The target was the acylphosphatase of Candidatus Woesearchaeota archaeon.

Target sequence: MITAQIIINGLVQGVSFRYYTKKTALSLGLTGFVKNLKDGSVEIVVRGNKDNINKLINWCKKGSEQAKVENVKIKEINLIEKFNLFEIRY

Starting nanobody (VHH), numbered sequentially along the chain: QVQLAESGGGLVQPGGSLRLSCSASGGTFSRFIMGWYRQAPGKQRELVASILPGPDGITNYADSVKGRFTISRDNVEKRVYLEMNNLKPEDTAVYYCNAEDPDGDYWGQGTQVTVSS

Predicted complex (target, then binder):
């Protein structure tokens, strides 16, 4: 059980990236959130099984059909916050 | 234009059961991630259950309701349900049906559930 921050750069906003992130994360039983950042990137904070988080990361390298992912930065983090499910934050 | 309508709320004693229903119209129901949120007075709205689109409809539950609540969907009738069993006073809230698709998210008006002796 780990918590990771994933930052995705590229053409990743306005391309349904957050919807498909949520769908993928829920299918893997992961908790956390995905949100658009003001600099045009997408942030994911995700908690769960390491192997399933790696599956989500692999998906992020391609992203949604209209996305053009240029860079994926991953950092394992410690957070006190508990997450009920996986949600889109605004 | 997507519209969601909830029903089935009400007043129930602790330990009781209720079944919430949500009908959806418009949009492409087969693409909706459906969910039930709740908001108690003075608290933030929280997601309590979700069901993914697709034939196997993967479900997820918040820990506070796991084992007591069941979400299900009827893709033919475009409905989603929340069966709530062993209700507790802390389940008292307005319950909202939510749908998300690639283009956005959509909300019902909410239905009140009150658990009180």
């Amino acid at each position: 059980m780990i918590t990771a921050q994933i930052i995705i750069n590229g053409l990743v906003q306005g391309v349904s990236f957050r919807y498909y992130t949520k769908k993928t994360a829920l299918s893997l039983g992961l908790t956390g959130f995905v949100k658009n950042l003001k600099d045009g990137s997408v942030e994911i904070v995700v908690r769960g099984n390491k192997d399933n988080i790696n599956k989500l990361i692999n998906w992020c390298k391609k992203g949604s059909e209209q996305a053009k992912v240029e860079n994926v930065k991953i950092k394992e983090i410690n957070l006190i916050e508990k997450f009920n499910l996986f949600e889109i934050r605004y | 234009q997507v519209q969601l309508a909830e029903s089935g709320g009400g007043l129930v004693q602790p330990g009781g059961s209720l079944r919430l229903s949500c009908s959806a119209s418009g949009g492409t129901f087969s693409r909706f991630i459906m969910g039930w949120y709740r908001q108690a007075p003075g608290k933030q709205r929280e997601l309590v259950a979700s069901i993914l689109p697709g034939p196997d409809g993967i479900t997820n539950y918040a820990d506070s309701v796991k084992g007591r609540f069941t979400i299900s969907r009827d893709n033919v009738e475009k409905r989603v349900y929340l069966e709530m069993n062993n209700l507790k006073p802390e389940d008292t809230a307005v319950y909202y049906c939510n749908a998300e698709d690639p283009d956005g998210d959509y909300w019902g008006q909410g239905t009140q559930v009150t658990v009180s002796s």

All structures and outcomes described here were predicted by computer, and none was tested experimentally.

## Mutant 1: N98->H

The binder's N98, in CDR3, had no consistent contact with the target. With histidine there, the design was predicted to bind better, and the replacement was kept.

H98 made no consistent contact either, but the binder's Y37 now met target E87 and hydrogen-bonded to it. Binder D105 traded its hydrogen bond to target Y90 for a packing contact, and binder P102 left target Y20. The benefit was probably indirect.

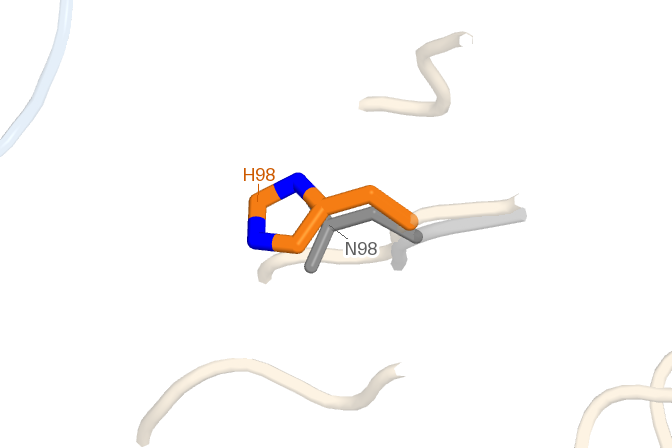
N98->H, with no target residue near enough to draw; close-ups show the old side chain in gray, the new one in orange and target residues in blue. Throughout, dashed lines are the polar contacts of just the one model drawn; only those that persist from model to model count as bonds in the text.

## Mutant 2: R31->G and I58->F

In CDR1, R31 hydrogen-bonded to target Y20 and, through its backbone, to Y19. In CDR2, I58 rested against target S27. The paired replacements were strongly disfavored relative to the best design so far.

G31 kept only the backbone bond, F58 still met target S27, and binder P102 regained target Y20. A looser glycine loop or a bulky phenylalanine could have been responsible, but the two effects were not separated.

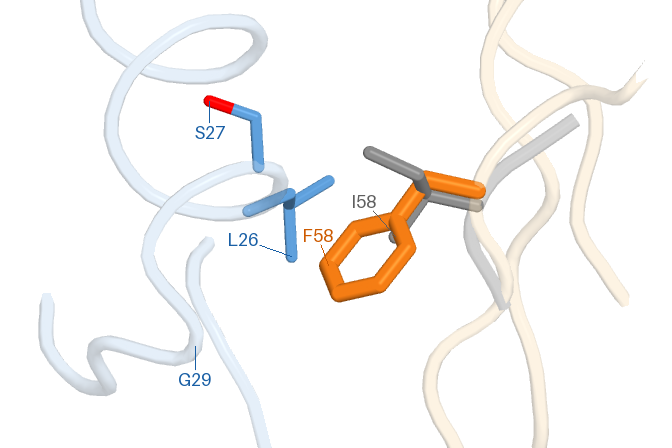
I58->F beside target L26, S27 and G29.

## Mutant 3: S50->T

S50, in CDR2, only grazed target L26 and L85. The modelled interface improved greatly with threonine, which was carried forward alongside H98.

T50 sat against target L26. Threonine keeps serine's hydroxyl and adds a methyl group, which plausibly filled a small gap beside this nonpolar side chain.

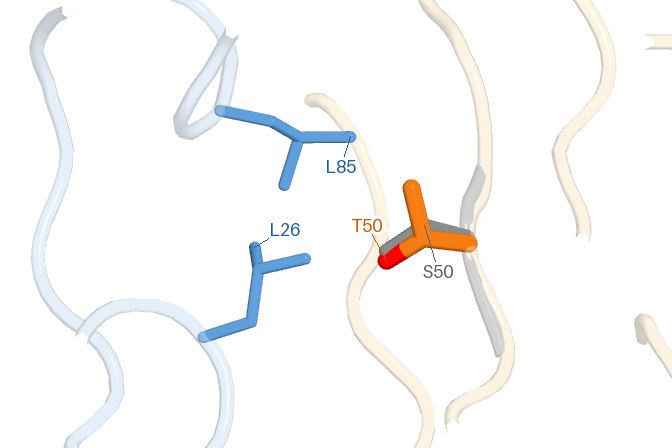
S50->T with target L26 and L85.

## Mutant 4: D101->Y

D101, in CDR3, lay just within reach of target Y19. The tyrosine mutant was expected to be a much weaker binder.

Y101 likewise only brushed target Y19. Binder E100 gained contact with target I88, while binder D105 lost target Y90. The ring seems to have disturbed the loop without finding a partner of its own.

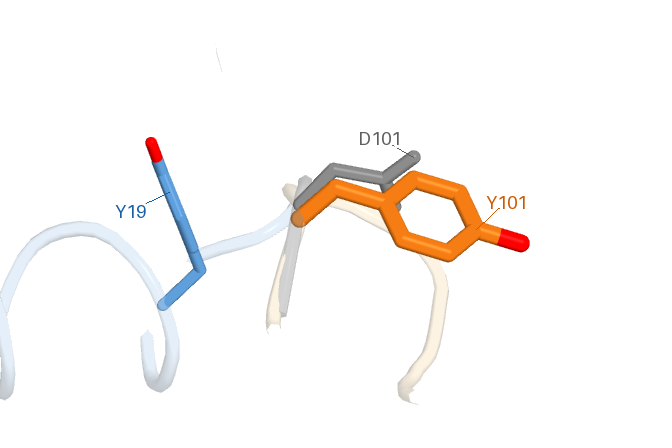
D101->Y near target Y19.

## Mutant 5: R31->K

In the best design so far, binder R31 retained only its backbone hydrogen bond to target Y19. Lysine left predicted binding essentially unchanged, so arginine stayed.

K31 made the same bond, as might be expected when a contact runs through the backbone and the two side chains are similar.

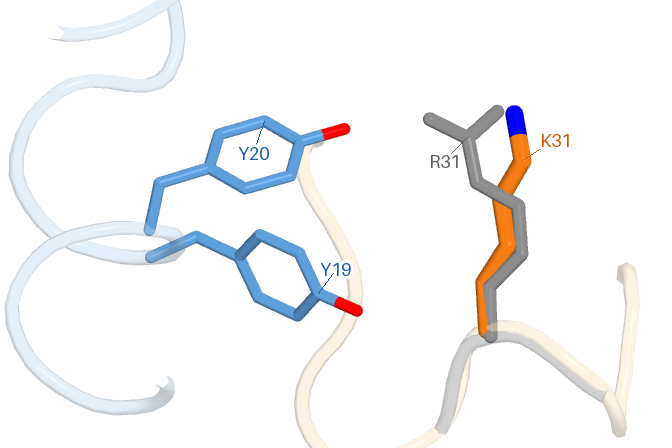
R31->K beside target Y19 and Y20.

## Mutant 6: E100->W

E100, in CDR3, lay against target K22 and formed a salt bridge with it. The calculation strongly disfavored tryptophan.

The mutant could not be placed reliably on the target. Removing the charge that paired with the lysine, while adding a large ring, was the likely cause.

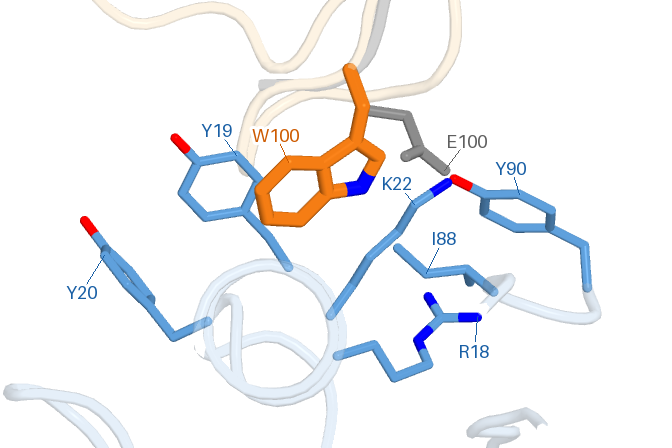
E100->W laid onto the earlier design's pose, among target residues including Y19, K22, I88 and Y90.

## Mutant 7: I33->L

I33, in CDR1, nestled against Y19, K22 and K23 on a target helix. Its isomer leucine was predicted to bind worse.

L33 kept target K22 and K23 but exchanged Y19 for L26. Other contacts were reshuffled: among them, binder P53 gained target K23, while binder N60 lost target L85 and binder D105 lost target Y90. With size unchanged, the position of the side chain's branch probably mattered.

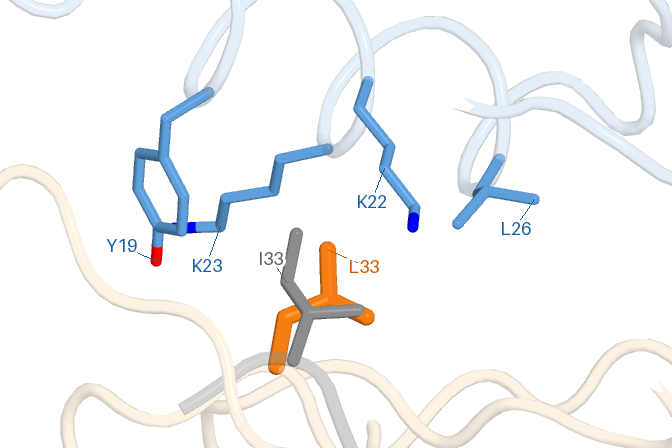
I33->L with target Y19, K22, K23 and L26.

## Mutant 8: I33->E

Binder I33, touching target Y19, K22 and K23, was next replaced by glutamate. A much weaker binder was expected.

No reliable binding arrangement emerged. Nearby lysines may seem to invite an acid, but their long hydrocarbon stems also offer a nonpolar surface, which isoleucine apparently suited better.

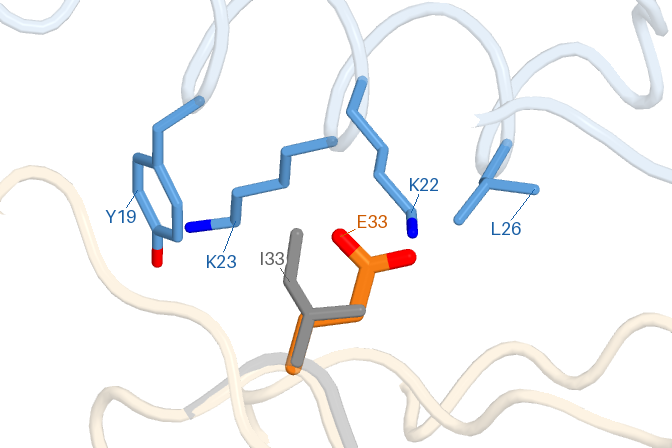
I33->E laid onto the earlier design's pose, facing target Y19, K22, K23 and L26.

## Mutant 9: P102->S

P102, in CDR3, leaned on target Y19 and made a backbone hydrogen bond to target S16. With serine, the modelled interface deteriorated sharply.

S102 still touched Y19, but the bond to S16 was gone. Proline restricts the backbone and may have held the loop in the shape that this bond required.

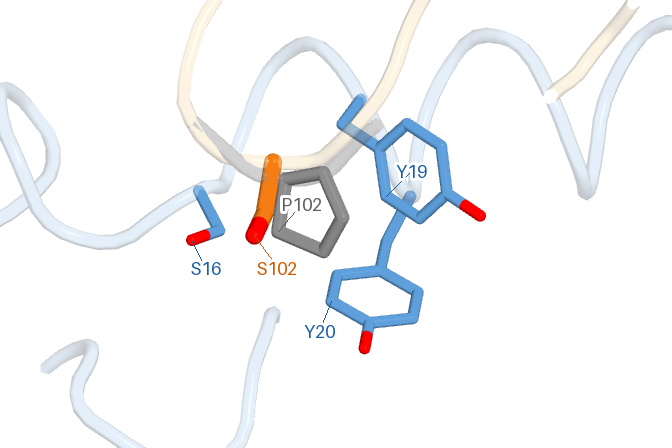
P102->S near target S16, Y19 and Y20.

## Mutant 10: L52->Y

L52, in CDR2, covered K23, L26 and S27 on the target helix. The tyrosine mutant was predicted to bind far worse.

Its placement was too uncertain for contacts to be read. A longer, rigid aromatic side chain may not have fitted the space that leucine occupied.

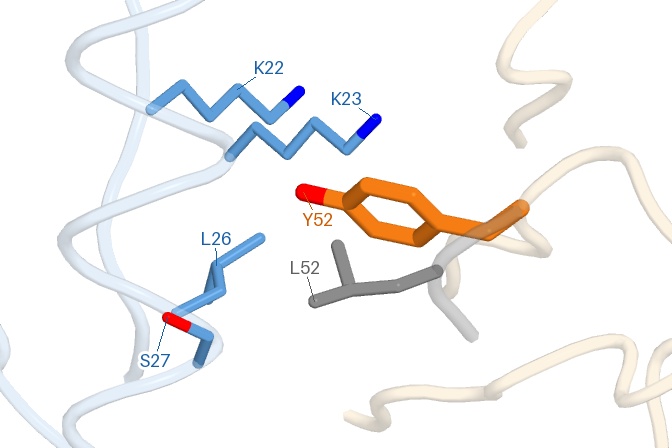
L52->Y with target K22, K23, L26 and S27.

## Mutant 11: I33->V

This replacement removed one carbon from binder I33, which spanned target Y19, K22 and K23. It was heavily disfavored by the calculation.

V33 reached only Y19. New contacts from binder P53 to target K23 and binder P102 to target Y20 did not compensate. Valine branches like isoleucine but seemed too short to reach the lysines.

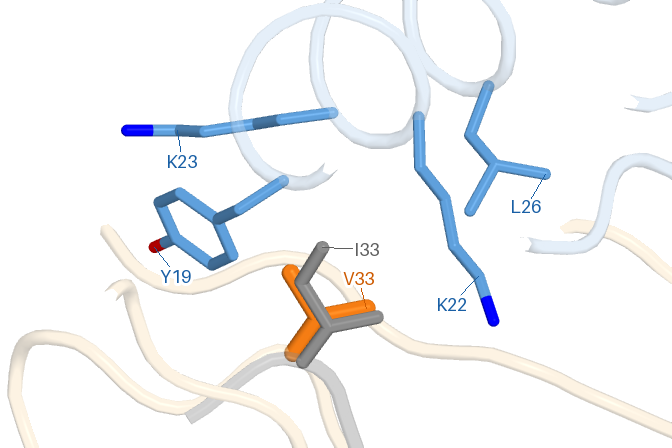
I33->V beside target Y19, K22, K23 and L26.

## Mutant 12: L52->W and P102->F

Binder L52 contacted target K23, L26 and S27, while binder P102 touched target Y19 and bonded to S16. With both made aromatic, the design was expected to be a far weaker binder.

W52 spread over target Y19, K22, K23 and L26, and F102 touched S16 and Y19 without the backbone bond. Binder I33 lost both lysines, and binder R31 lost its bond to Y19. The rings appeared to displace existing contacts, though neither could be blamed alone.

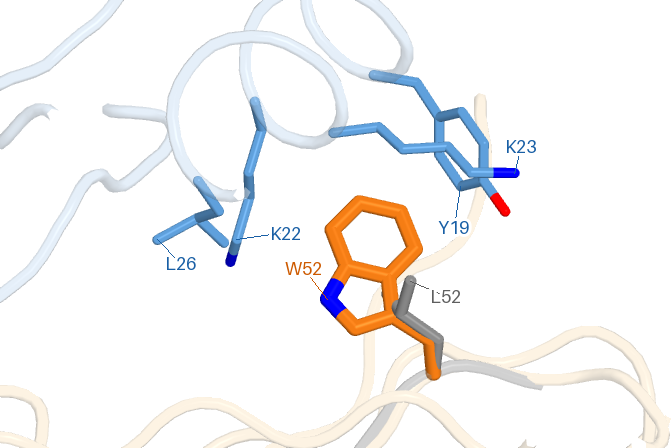
L52->W with target Y19, K22, K23 and L26, the old binder laid onto the new pose.

## Mutant 13: R31->K and E100->D

Binder R31 made its backbone bond to target Y19, and binder E100 lay along target K22 in a salt bridge. The calculation favored this mutant, which became the best design so far with both replacements.

K31 kept the backbone bond, and D100 kept the salt bridge without lying against the lysine. Since R31->K alone had been neutral, the gain probably came from D100 or from the combination. A shorter acid may lose less freedom on pairing, but the contacts themselves did not explain the improvement.

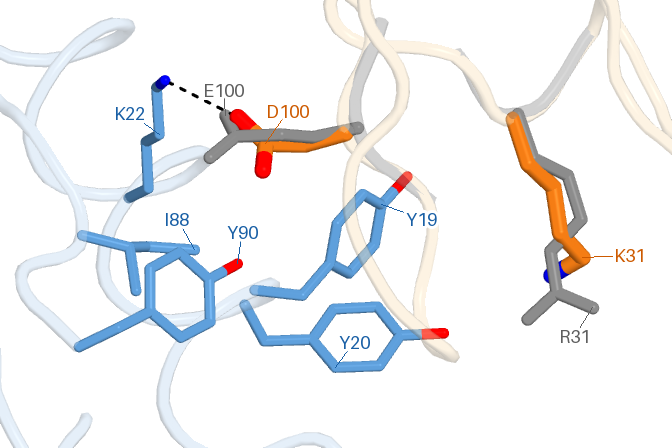
E100->D and R31->K with target Y19, Y20, K22, I88 and Y90.

## Mutant 14: D105->H

D105, in CDR3, rested against Y90, the target's last residue. Histidine made the modelled interface deteriorate greatly.

H105 had no lasting target contact, and the binder sat differently on the target. Aspartate's charge or shape may have helped to position CDR3.

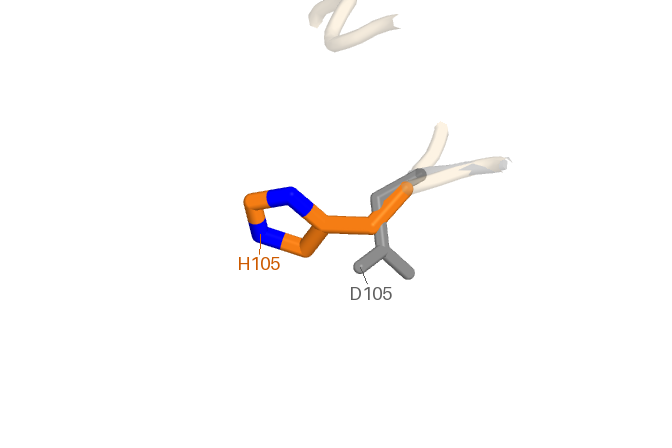
D105->H, the old binder laid onto the new pose, with no target residue near enough to draw.

## Mutant 15: D100->N

Binder D100 formed the salt bridge with target K22. With asparagine, the design was predicted to bind much worse.

The calculation found no dependable placement. Asparagine is nearly the same shape as aspartate but neutral, so the negative charge appeared to be what counted, consistent with the outcome of E100->W.

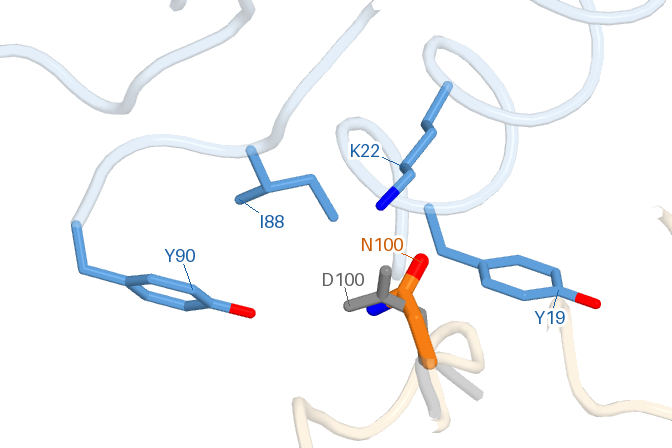
D100->N laid onto the earlier design's pose, near target Y19, K22, I88 and Y90.

## Mutant 16: I33->L

Binder I33 still touched target Y19, K22 and K23 when leucine was tried alongside K31 and D100. The mutant was strongly disfavored by the calculation.

This time its position on the target was uncertain. The larger penalty suggested that the cost of a replacement can depend on the surrounding sequence.

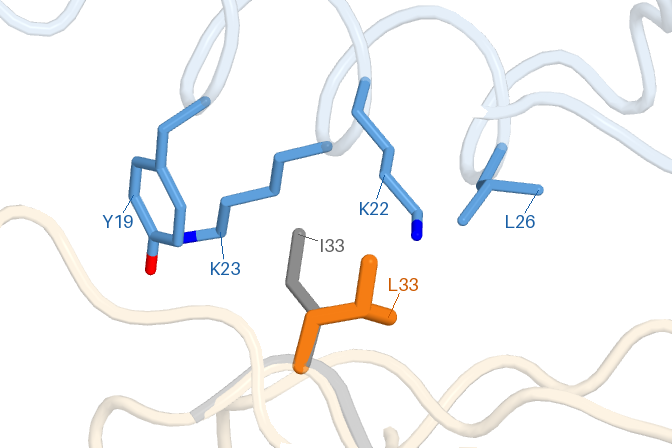
I33->L laid onto the earlier design's pose, with target Y19, K22, K23 and L26.

## Mutant 17: D105->S

Binder D105, in contact with target Y90, was replaced by the smaller serine. This mutant was expected to be a much weaker binder.

S105 held no consistent contact, and the binder shifted. Its K31 bonded to target Y20 instead of Y19, its I33 exchanged target K22 for Y20, and its Y37 lost the hydrogen bond to target E87. As with histidine, losing aspartate seemed to unsettle the wider interface.

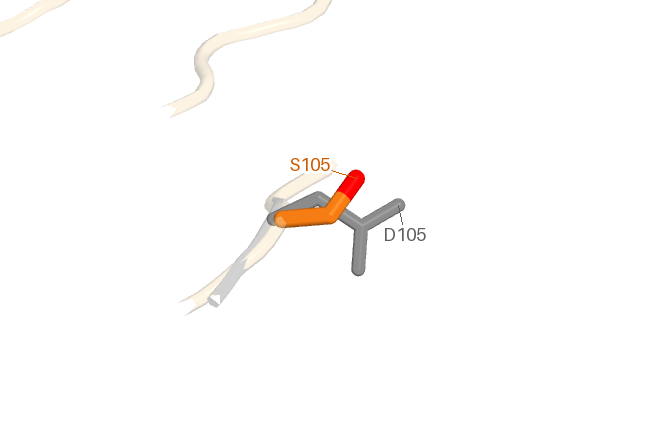
D105->S, the old binder laid onto the new pose, with no target residue within drawing range.

## What the predictions favored

The best design overall carried R31->K, S50->T, N98->H and E100->D. It was predicted to bind far better than the starting nanobody, with a confidently modelled interface.

Final sequence: QVQLAESGGGLVQPGGSLRLSCSASGGTFSKFIMGWYRQAPGKQRELVATILPGPDGITNYADSVKGRFTISRDNVEKRVYLEMNNLKPEDTAVYYCHADDPDGDYWGQGTQVTVSS

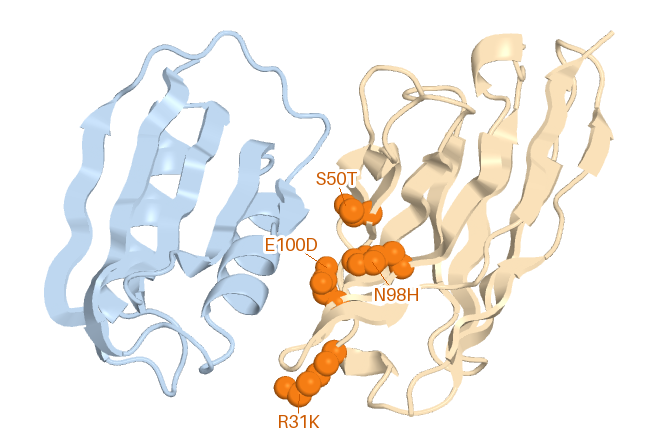
The final complex, with the target pale blue, the binder pale orange and side chains that differ from the start as orange spheres.

Along the target helix, the predictions favored closely fitting side chains of modest size: binder I33 against Y19, K22 and K23, binder T50 against L26, and binder L52 against K23, L26 and S27. Binder position 31 bonded through its backbone and accepted arginine or lysine.

In CDR3, they favored an acid at 100 for target K22, probably best as aspartate, proline at 102 for target S16 and Y19, and aspartate at 105 beside target Y90. Histidine at 98 seemed to help indirectly. The binder's framework residues Y37, E46, L47, N60 and A62 covered target L26, N84, L85 and E87, but were never varied.

The calculations disfavored losing the acid at binder position 100 or 105, replacing P102, introducing aromatic rings at 52 or 101, and even conservative departures from isoleucine at 33.